Researcher: The target is the bacterial probable GTP-binding protein EngB: MKIISAEFIKSAVWPPQYPPATLPEIAFVGRSNVGKSSLINTLVGRKNLAKTSNSPGRTQLINFFTINEKISFVDLPGYGFAKVSQSVKKNWGEMVEAYLKERQSLSLVIFILDIRRNPSKDDLSLRDWLDQYRIPYQYILTKSDKLSNNQLTAQKRAIEKDLHLSSKDRIIIFSAKTQKGKDEIWQALEDHLRLSEKHPVYP

The starting nanobody is: EVKLVESGGGLVQPGGSLRLSCAASGSLSSLRIVGWYRQTPGKQRDLVADITSLGNTNYGDSVKGRFTISRDNTKNTVYLQMNSLKPEDTAVYYCYGRSAGLVDYWGQGTQVTVSS

Predicted starting complex, target first:
């Protein structure tokens, strides 16, 4: 994908605040500090479009961006902060669930995991939520530059086992530092958006 | 690779019942969502029912209260119990599955005909 424009549109907390649902929408989600902002910025060729701003105790926001005036990117707040109140955890759940349930233009969720770690209980709970709402998702494993080739292969297999993936299931390895996987991710997004213009019964 | 094969279709009178089965040749546990779609000639496939790996079910409006979906991972089988069948339930019924990697699997379909 050639990026002609990438612009922040607005932040939102609840559905009445969302921008108009006029574009196919890709949402990005993952644990706090998983590299979500770096992934978004790498995909669109920007340094600071998406920011790591989910500080504990602050109001979490959903951030909407427009890419090439044709695709909406959504930066969902991260989860799994170590030292946050139960009310902050509950507010995250309510905000994200409302988005997943209500947003009709949502086409795909980019589910981001750090390749150096096995999926957490929070990661598996989010997967189960996406399944419950029948929202399609694509796994991306970040921070691959931190592992040797042997470690990368071993850890990918461990994660695939924990997620119950087969060798035919699509999982994409990414590094913001080296830009590994950038083109593969864009190809996956474009393929998915092309197929979504058809009824799901006829792939 | 997962391969889905339907069975249990046939001819039934209005008000009758049928039970469809969908056998998976691979591991059913690799499918996050499994279920049934149906298609009448000249129309698109419509959702009948699906079920997640944790047992969350979803039903099409026209079948709620009459059909029940279940899944048995130990037998690699998905079931659709169809009760109180109506002529408008006549269709080809397709087993469907989606894996975590966005790979969709479809069976070949089984005919269900509800006719007096």
């Amino acid at each position: 994908m050639k990026i002609i424009s990438a612009e922040f549109i607005k932040s939102a907390v609840w559905p009445p605040q969302y921008p108009p649902a006029t574009l196919p929408e890709i949402a990005f989600v993952g644990r706090s500090n998983v590299g979500k902002s770096s992934l978004i910025n790498t995909l669109v060729g920007r340094k600071n479009l998406a920011k790591t701003s989910n500080s504990p105790g602050r109001t979490q926001l959903i951030n909407f961006f427009t890419i090439n005036e044709k695709i909406s990117f959504v930066d969902l707040p991260g989860y799994g902060f170590a030292k946050v109140s139960q009310s902050v955890k509950k507010n995250w759940g309510e905000m994200v669930e409302a988005y997943l349930k209500e947003r009709q233009s949502l086409s795909l969720v980019i589910f981001i995991l750090d390749i150096r770690r096995n999926p957490s209980k929070d990661d598996l709970s989010l997967r189960d939520w996406l399944d419950q709402y029948r929202i399609p998702y694509q796994y991306i494993l970040t921070k691959s530059d931190k592992l040797s080739n042997n470690q990368l292969t071993a850890q990918k297999r461990a994660i695939e086992k924990d997620l119950h993936l087969s060798s035919k299931d699509r999982i994409i390895i990414f590094s913001a530092k080296t830009q590994k996987g950038k083109d593969e991710i864009w190809q996956a997004l474009e393929d998915h958006l092309r197929l979504s213009e058809k009824h799901p019964v006829y792939p | 690779e997962v391969k889905l094969v339907e069975s249990g279709g046939g001819l039934v009178q209005p008000g009758g019942s049928l039970r469809l089965s969908c056998a998976a040749s691979g591991s059913l546990s690799s499918l996050r969502i499994v279920g049934w779609y149906r298609q009448t000639p000249g129309k698109q496939r419509d959702l009948v029912a699906d079920i997640t790996s944790l047992g969350n079910t979803n039903y099409g409006d026209s079948v709620k209260g009459r059909f029940t979906i279940s899944r048995d991972n130990t037998k690699n089988t998905v079931y659709l119990q169809m009760n109180s069948l109506k002529p408008e339930d006549t269709a080809v019924y397709y087993c469907y599955g989606r894996s975590a990697g966005l790979v969709d699997y479809w069976g070949q379909g089984t005919q269900v005909t509800v006719s007096s």

Modeller: All structures and changes in binding here are predicted, not measured.

Researcher: What happens to binding when the nanobody carries N58P/G101E?

Modeller: It likely falls sharply. Binder Asn58 grazes target Arg134, and binder Gly101 grazes target Asp169 and Arg170; the variant has no reliable pose. Glutamate may crowd or repel Asp169, while proline may distort CDR2.

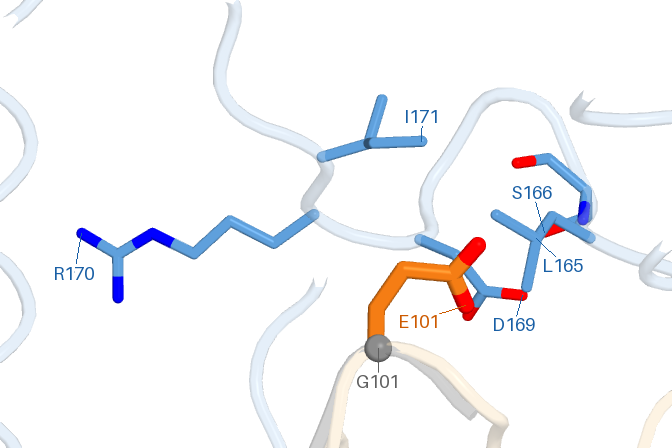
G101E overlaid on the earlier pose, old residue gray and new orange, with target Asp169, Arg170 and neighbours blue. These views use one predicted model apiece and draw its polar contacts as dashes; the text goes by what most predictions agree on, which may be fewer bonds.

Researcher: What does R32T/L102K do to binding?

Modeller: It greatly weakens predicted binding, leaving no dependable pose. Binder Arg32 forms salt bridges with target Asp128 and Asp131, which threonine cannot replace. Binder Leu102 rests on target Leu108, Pro136 and Tyr137, a largely nonpolar patch that may disfavor lysine's charge.

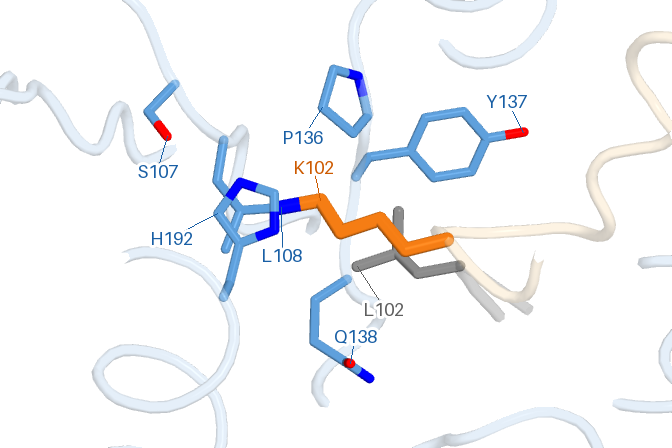
L102K overlaid on the earlier pose, with target Leu108, Pro136 and Tyr137.

Researcher: Does D50E/N56S leave affinity intact?

Modeller: No, predicted affinity drops steeply. Binder Asp50 and Asn56 hold target Arg134 through a salt bridge and hydrogen bonds, respectively. The variant cannot be placed confidently; lengthening one partner and shortening the other may spoil that geometry despite similar chemistry.

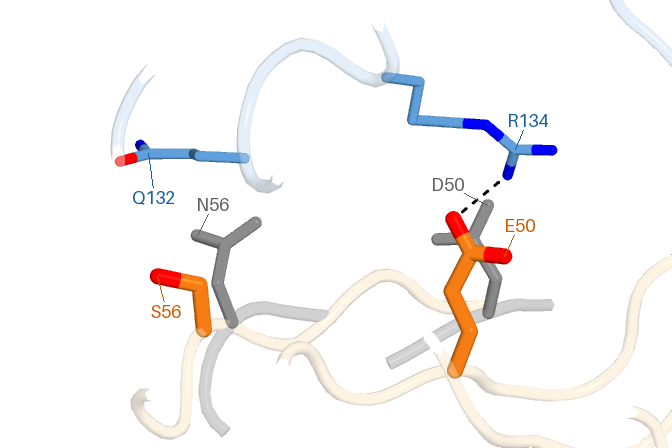
D50E/N56S with target Gln132 and Arg134.

Researcher: Is binding impaired by S30I/G101E?

Modeller: Yes, severely, in the prediction, and no clear pose emerges. Binder Ser30 only brushes target His164. G101E again introduces an acid near target Asp169, making it the likelier cause, though neither round isolates it.

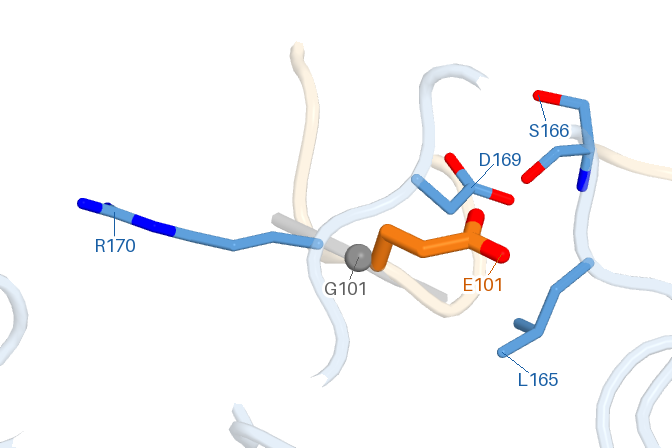
G101E overlaid on the earlier pose, with target Leu165, Ser166, Asp169 and Arg170.

Researcher: Is S53I/V103L a gain or a loss?

Modeller: A predicted gain, and it becomes the working design. Binder Val103 only skims target Lys168 and Asp169, whereas the longer leucine packs against Lys168, plausibly along its hydrocarbon stretch. Binder position 53 makes no lasting contact before or after, so its contribution is unclear.

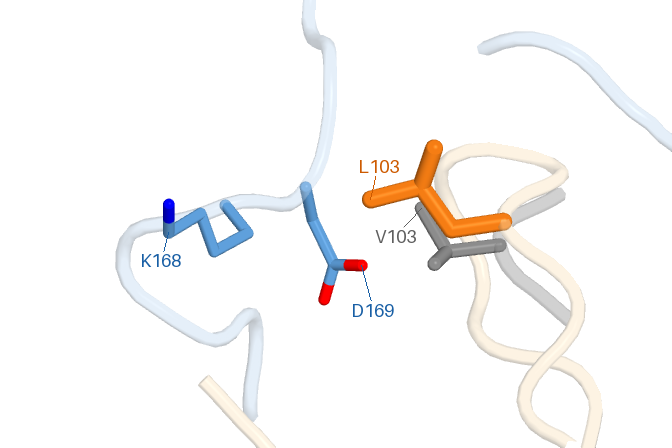
V103L with target Lys168 and Asp169.

Researcher: Is binding diminished with R32Q/N56T?

Modeller: Yes, modelled binding is greatly diminished, with no settled pose. Neutral glutamine cannot reproduce binder Arg32's salt bridges to target Asp128 and Asp131. Branched threonine may also miss the hydrogen bonds that binder Asn56 makes to target Arg134.

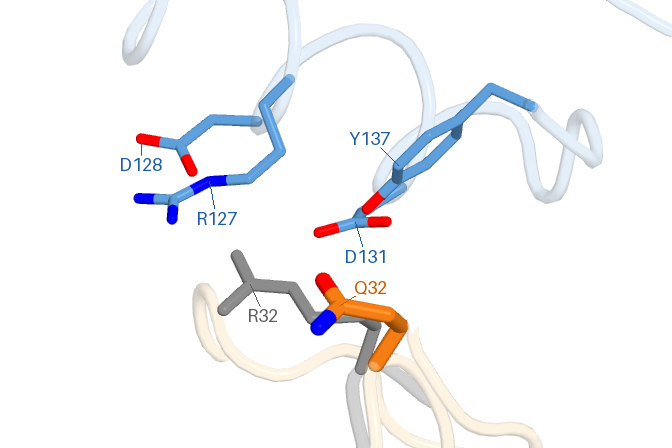
R32Q overlaid on the earlier pose, with target Arg127, Asp128 and Asp131.

Researcher: What happens to binding with S30T/N58R?

Modeller: It is predicted to rise, and both swaps join the working design. Light contacts become packing: binder Thr30 against target Ser166, and binder Arg58 against target Arg134. Arginines can stack their flat ends, which may offset the like charges. The gain comes despite binder Arg45 losing its packing against target Tyr202.

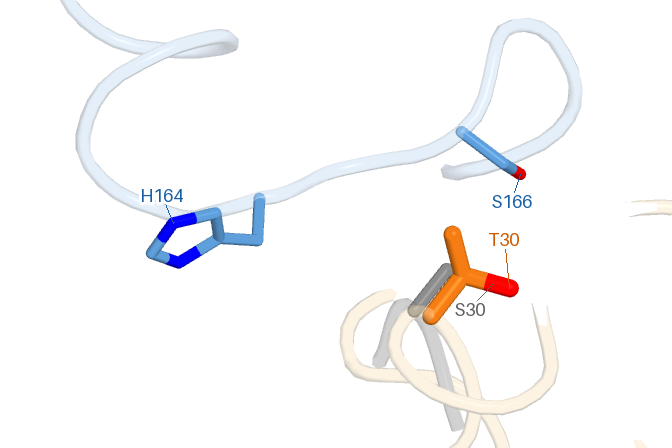
S30T with target His164 and Ser166.

Researcher: What does T52V/A100R do?

Modeller: It weakens predicted binding drastically, and the pose becomes uncertain. Binder Ala100 lightly contacts target Tyr137, Tyr139, Leu165 and Asp169, where arginine may be too bulky. Binder Thr52 borders target Asp131 and Arg134, and valine removes a hydroxyl from those charged surroundings.

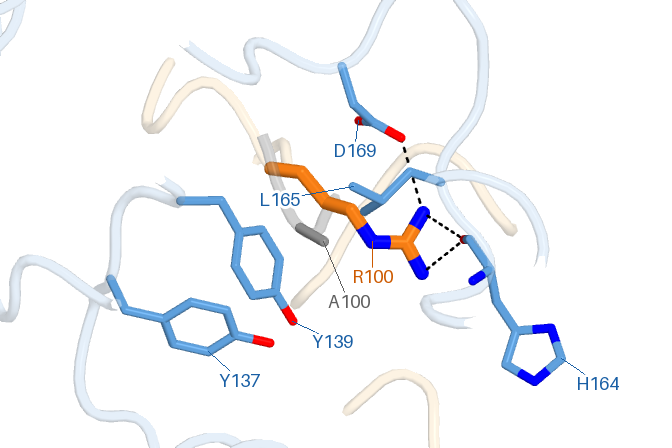
A100R with target Tyr137, Tyr139, Leu165 and Asp169.

Researcher: Does R98L/L103D leave affinity intact?

Modeller: No, computed affinity drops sharply. Binder Arg98 grazes target Pro136 and binder Leu103 leans on target Lys168, but neither replacement keeps a steady contact. Aspartate forms no salt bridge with that lysine despite its opposite charge. Binder Arg32 also loses its bridge to target Asp128, and binder Leu102 its packing with target Leu108 and Tyr137.

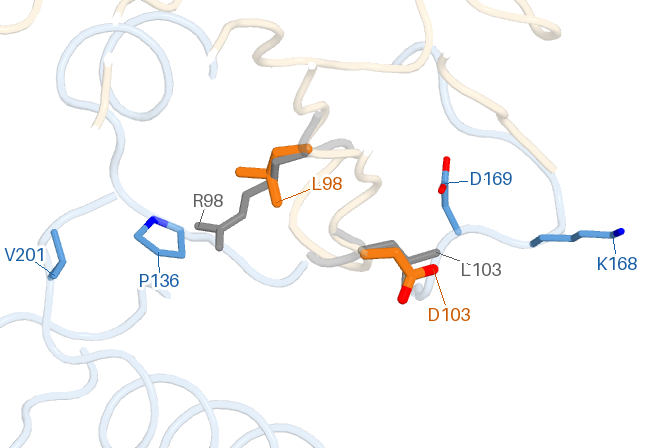
R98L/L103D with target Pro136, Lys168 and Asp169.

Researcher: Is binding impaired by D50W/G101N?

Modeller: Yes, predicted binding suffers badly, with no trustworthy pose. Tryptophan removes the charge that pairs binder Asp50 with target Arg134. In the working design, binder Gly101 makes a backbone hydrogen bond to target Asp169, a close approach that a side chain may obstruct.

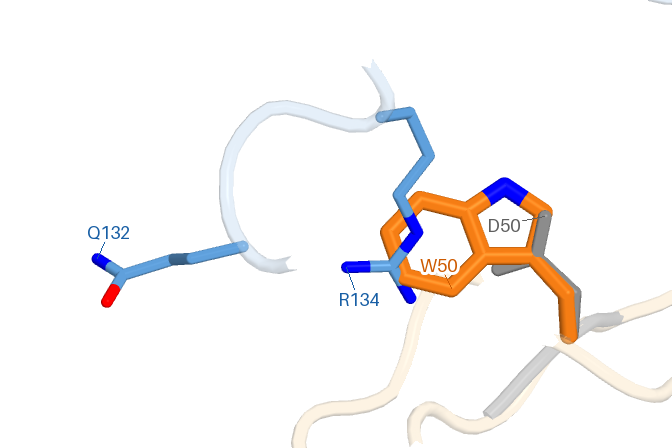
D50W overlaid on the earlier pose, with target Gln132 and Arg134.

Researcher: Is G101K/L102M a gain or a loss?

Modeller: A large predicted loss, without a reliable pose. Lysine might seem to suit target Asp169, but binder position 101 may need glycine's size or flexibility more than any charge. Methionine could also disturb binder Leu102's fit against target Leu108, Pro136, Tyr137 and Gln138.

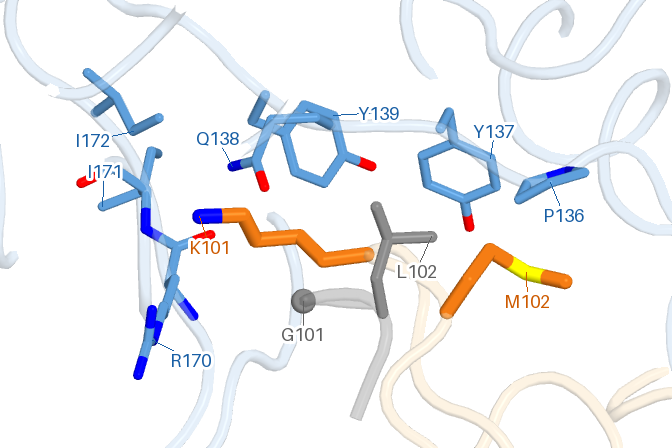
G101K/L102M overlaid on the earlier pose, with target Pro136, Tyr137, Gln138 and Arg170.

Researcher: Is binding diminished with N56M/R58D?

Modeller: Yes, heavily, by prediction, and the variant's placement is unresolved. An acid at binder position 58 could attract target Arg134, but it gives up arginine's broad packing surface. Meanwhile, methionine lacks the amide with which binder Asn56 can hydrogen-bond to the same residue.

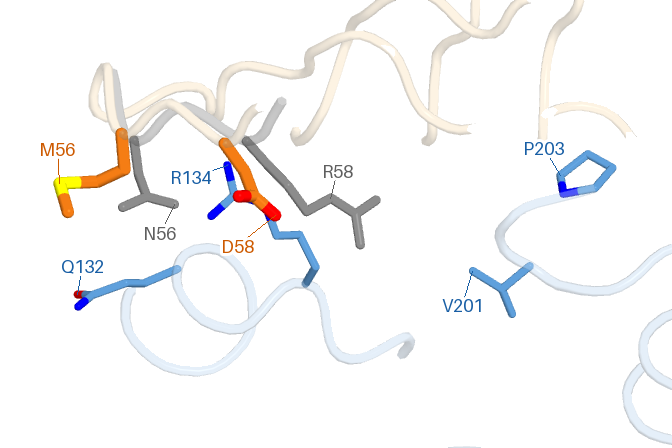
N56M/R58D with target Gln132 and Arg134.

Researcher: What happens with Y96W/A100V?

Modeller: Binding is expected to fall steeply. Binder Val100 turns alanine's light contacts into packing against target Tyr137, Tyr139 and Leu165, while binder position 96 makes no steady contact either way. Packing appears elsewhere too, but binder Arg32 loses its bridge to target Asp128 and packing with target Arg127, and binder Thr30 its packing with target Serine 166. The added bulk may shift the binder at the expense of more valuable contacts.

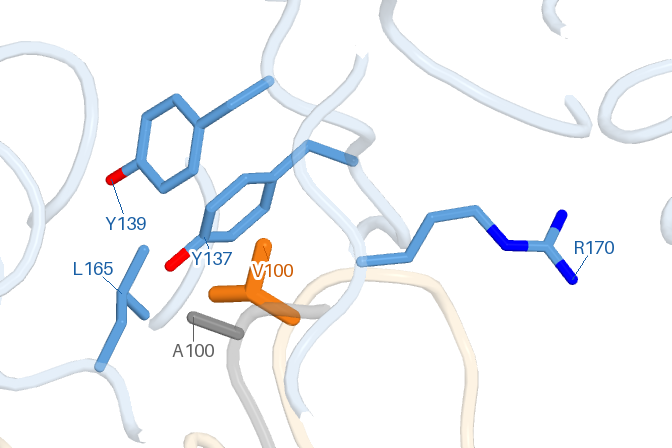
A100V with target Tyr137, Tyr139 and Leu165.

Researcher: What does R32D/I51L do to binding?

Modeller: It greatly weakens modelled binding, and no convincing pose remains. Reversing binder Arg32's charge probably turns attraction to target Asp128 and Asp131 into repulsion, outweighing any benefit near target Arg127. Binder Ile51 only brushes target Arg134, though its swap may contribute.

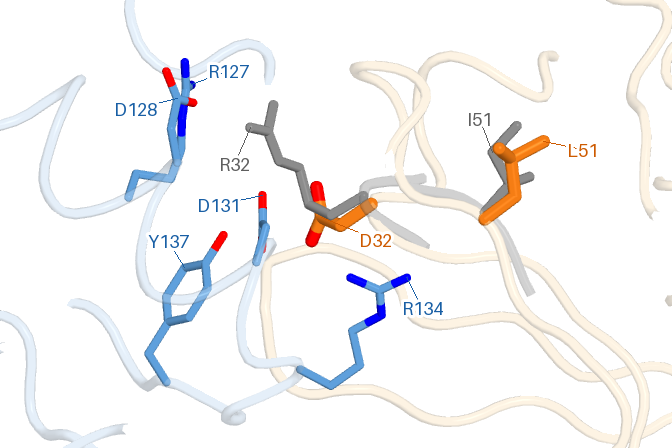
R32D/I51L with target Arg127, Asp128, Asp131 and Arg134.

Researcher: Does L102F/Y105F leave affinity intact?

Modeller: No, predicted affinity drops. Binder Phe102 still packs against target Pro136 and Tyr137 but no longer Leu108 or Gln138, suggesting the ring fits less well. Binder position 105 loses its faint contact with target Lys168, and binder Thr30 its packing with target Ser166. A salt bridge from binder Glu1 to target Lys168 and packing of binder Leu103 against target Asp169 apparently cannot compensate.

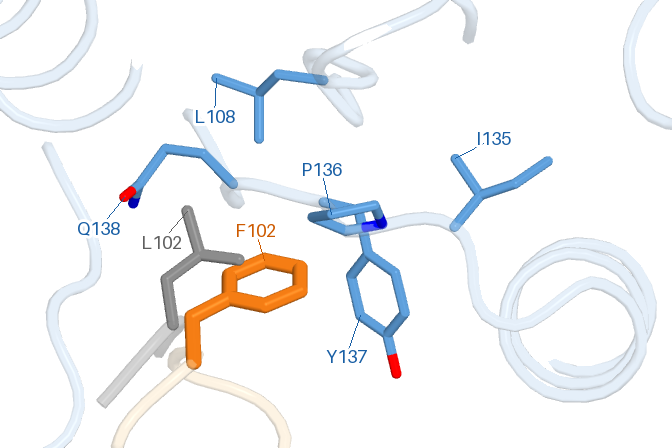
L102F with target Leu108, Pro136, Tyr137 and Gln138.

Researcher: Is binding impaired by L54H/L102S?

Modeller: No, predicted binding is enhanced, and both swaps enter the working design. Binder His54 keeps leucine's packing against target Asp128 and adds a hydrogen bond. Binder Ser102 retains packing only with target Pro136 but hydrogen-bonds to the backbone of target Tyr137. Binder Arg98 gains a hydrogen bond to target Arg134's backbone, while binder Thr30 stops packing against target Ser166. The new polar contacts plausibly outweigh the lost packing, though neither swap can be credited alone.

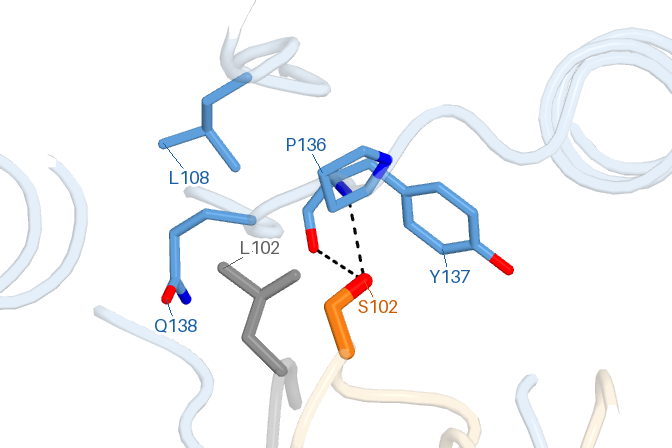
L102S with target Leu108, Pro136, Tyr137 and Gln138.

Researcher: Which design is best overall?

Modeller: The one carrying S30T/S53I/L54H/N58R/L102S/V103L, predicted to bind far better than the start, with a confidently modelled interface: EVKLVESGGGLVQPGGSLRLSCAASGSLSTLRIVGWYRQTPGKQRDLVADITIHGNTRYGDSVKGRFTISRDNTKNTVYLQMNSLKPEDTAVYYCYGRSAGSLDYWGQGTQVTVSS

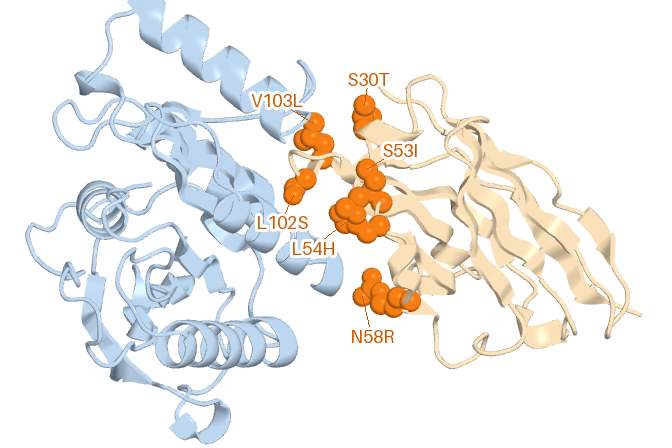
The final complex, target pale blue and binder pale orange, with side chains that differ from the start as orange spheres.

Researcher: What does this target want from a binder?

Modeller: The predictions favor arginine at binder position 32, bridging target Asp128 and Asp131, with binder His54 also hydrogen-bonding to Asp128. They favor surrounding target Arg134 with the binder's short acid Asp50, the amide of Asn56, packing from Ile33 and Arg58, and a hydrogen bond from Arg98.

In CDR3 they favor small residues: binder Ser99 and Gly101 hydrogen-bonding to target Asp169, binder Ala100 against target Leu165, and binder Ser102 reaching target Tyr137's backbone. Beside them, the binder's nonpolar Leu103 rests on target Lys168.

They disfavor designs that remove binder Arg32's positive charge, alter Asp50 or Asn56, enlarge positions 100 to 102, or put an acid at 58 or 103. Because the swaps come in pairs, each single-position preference remains an inference.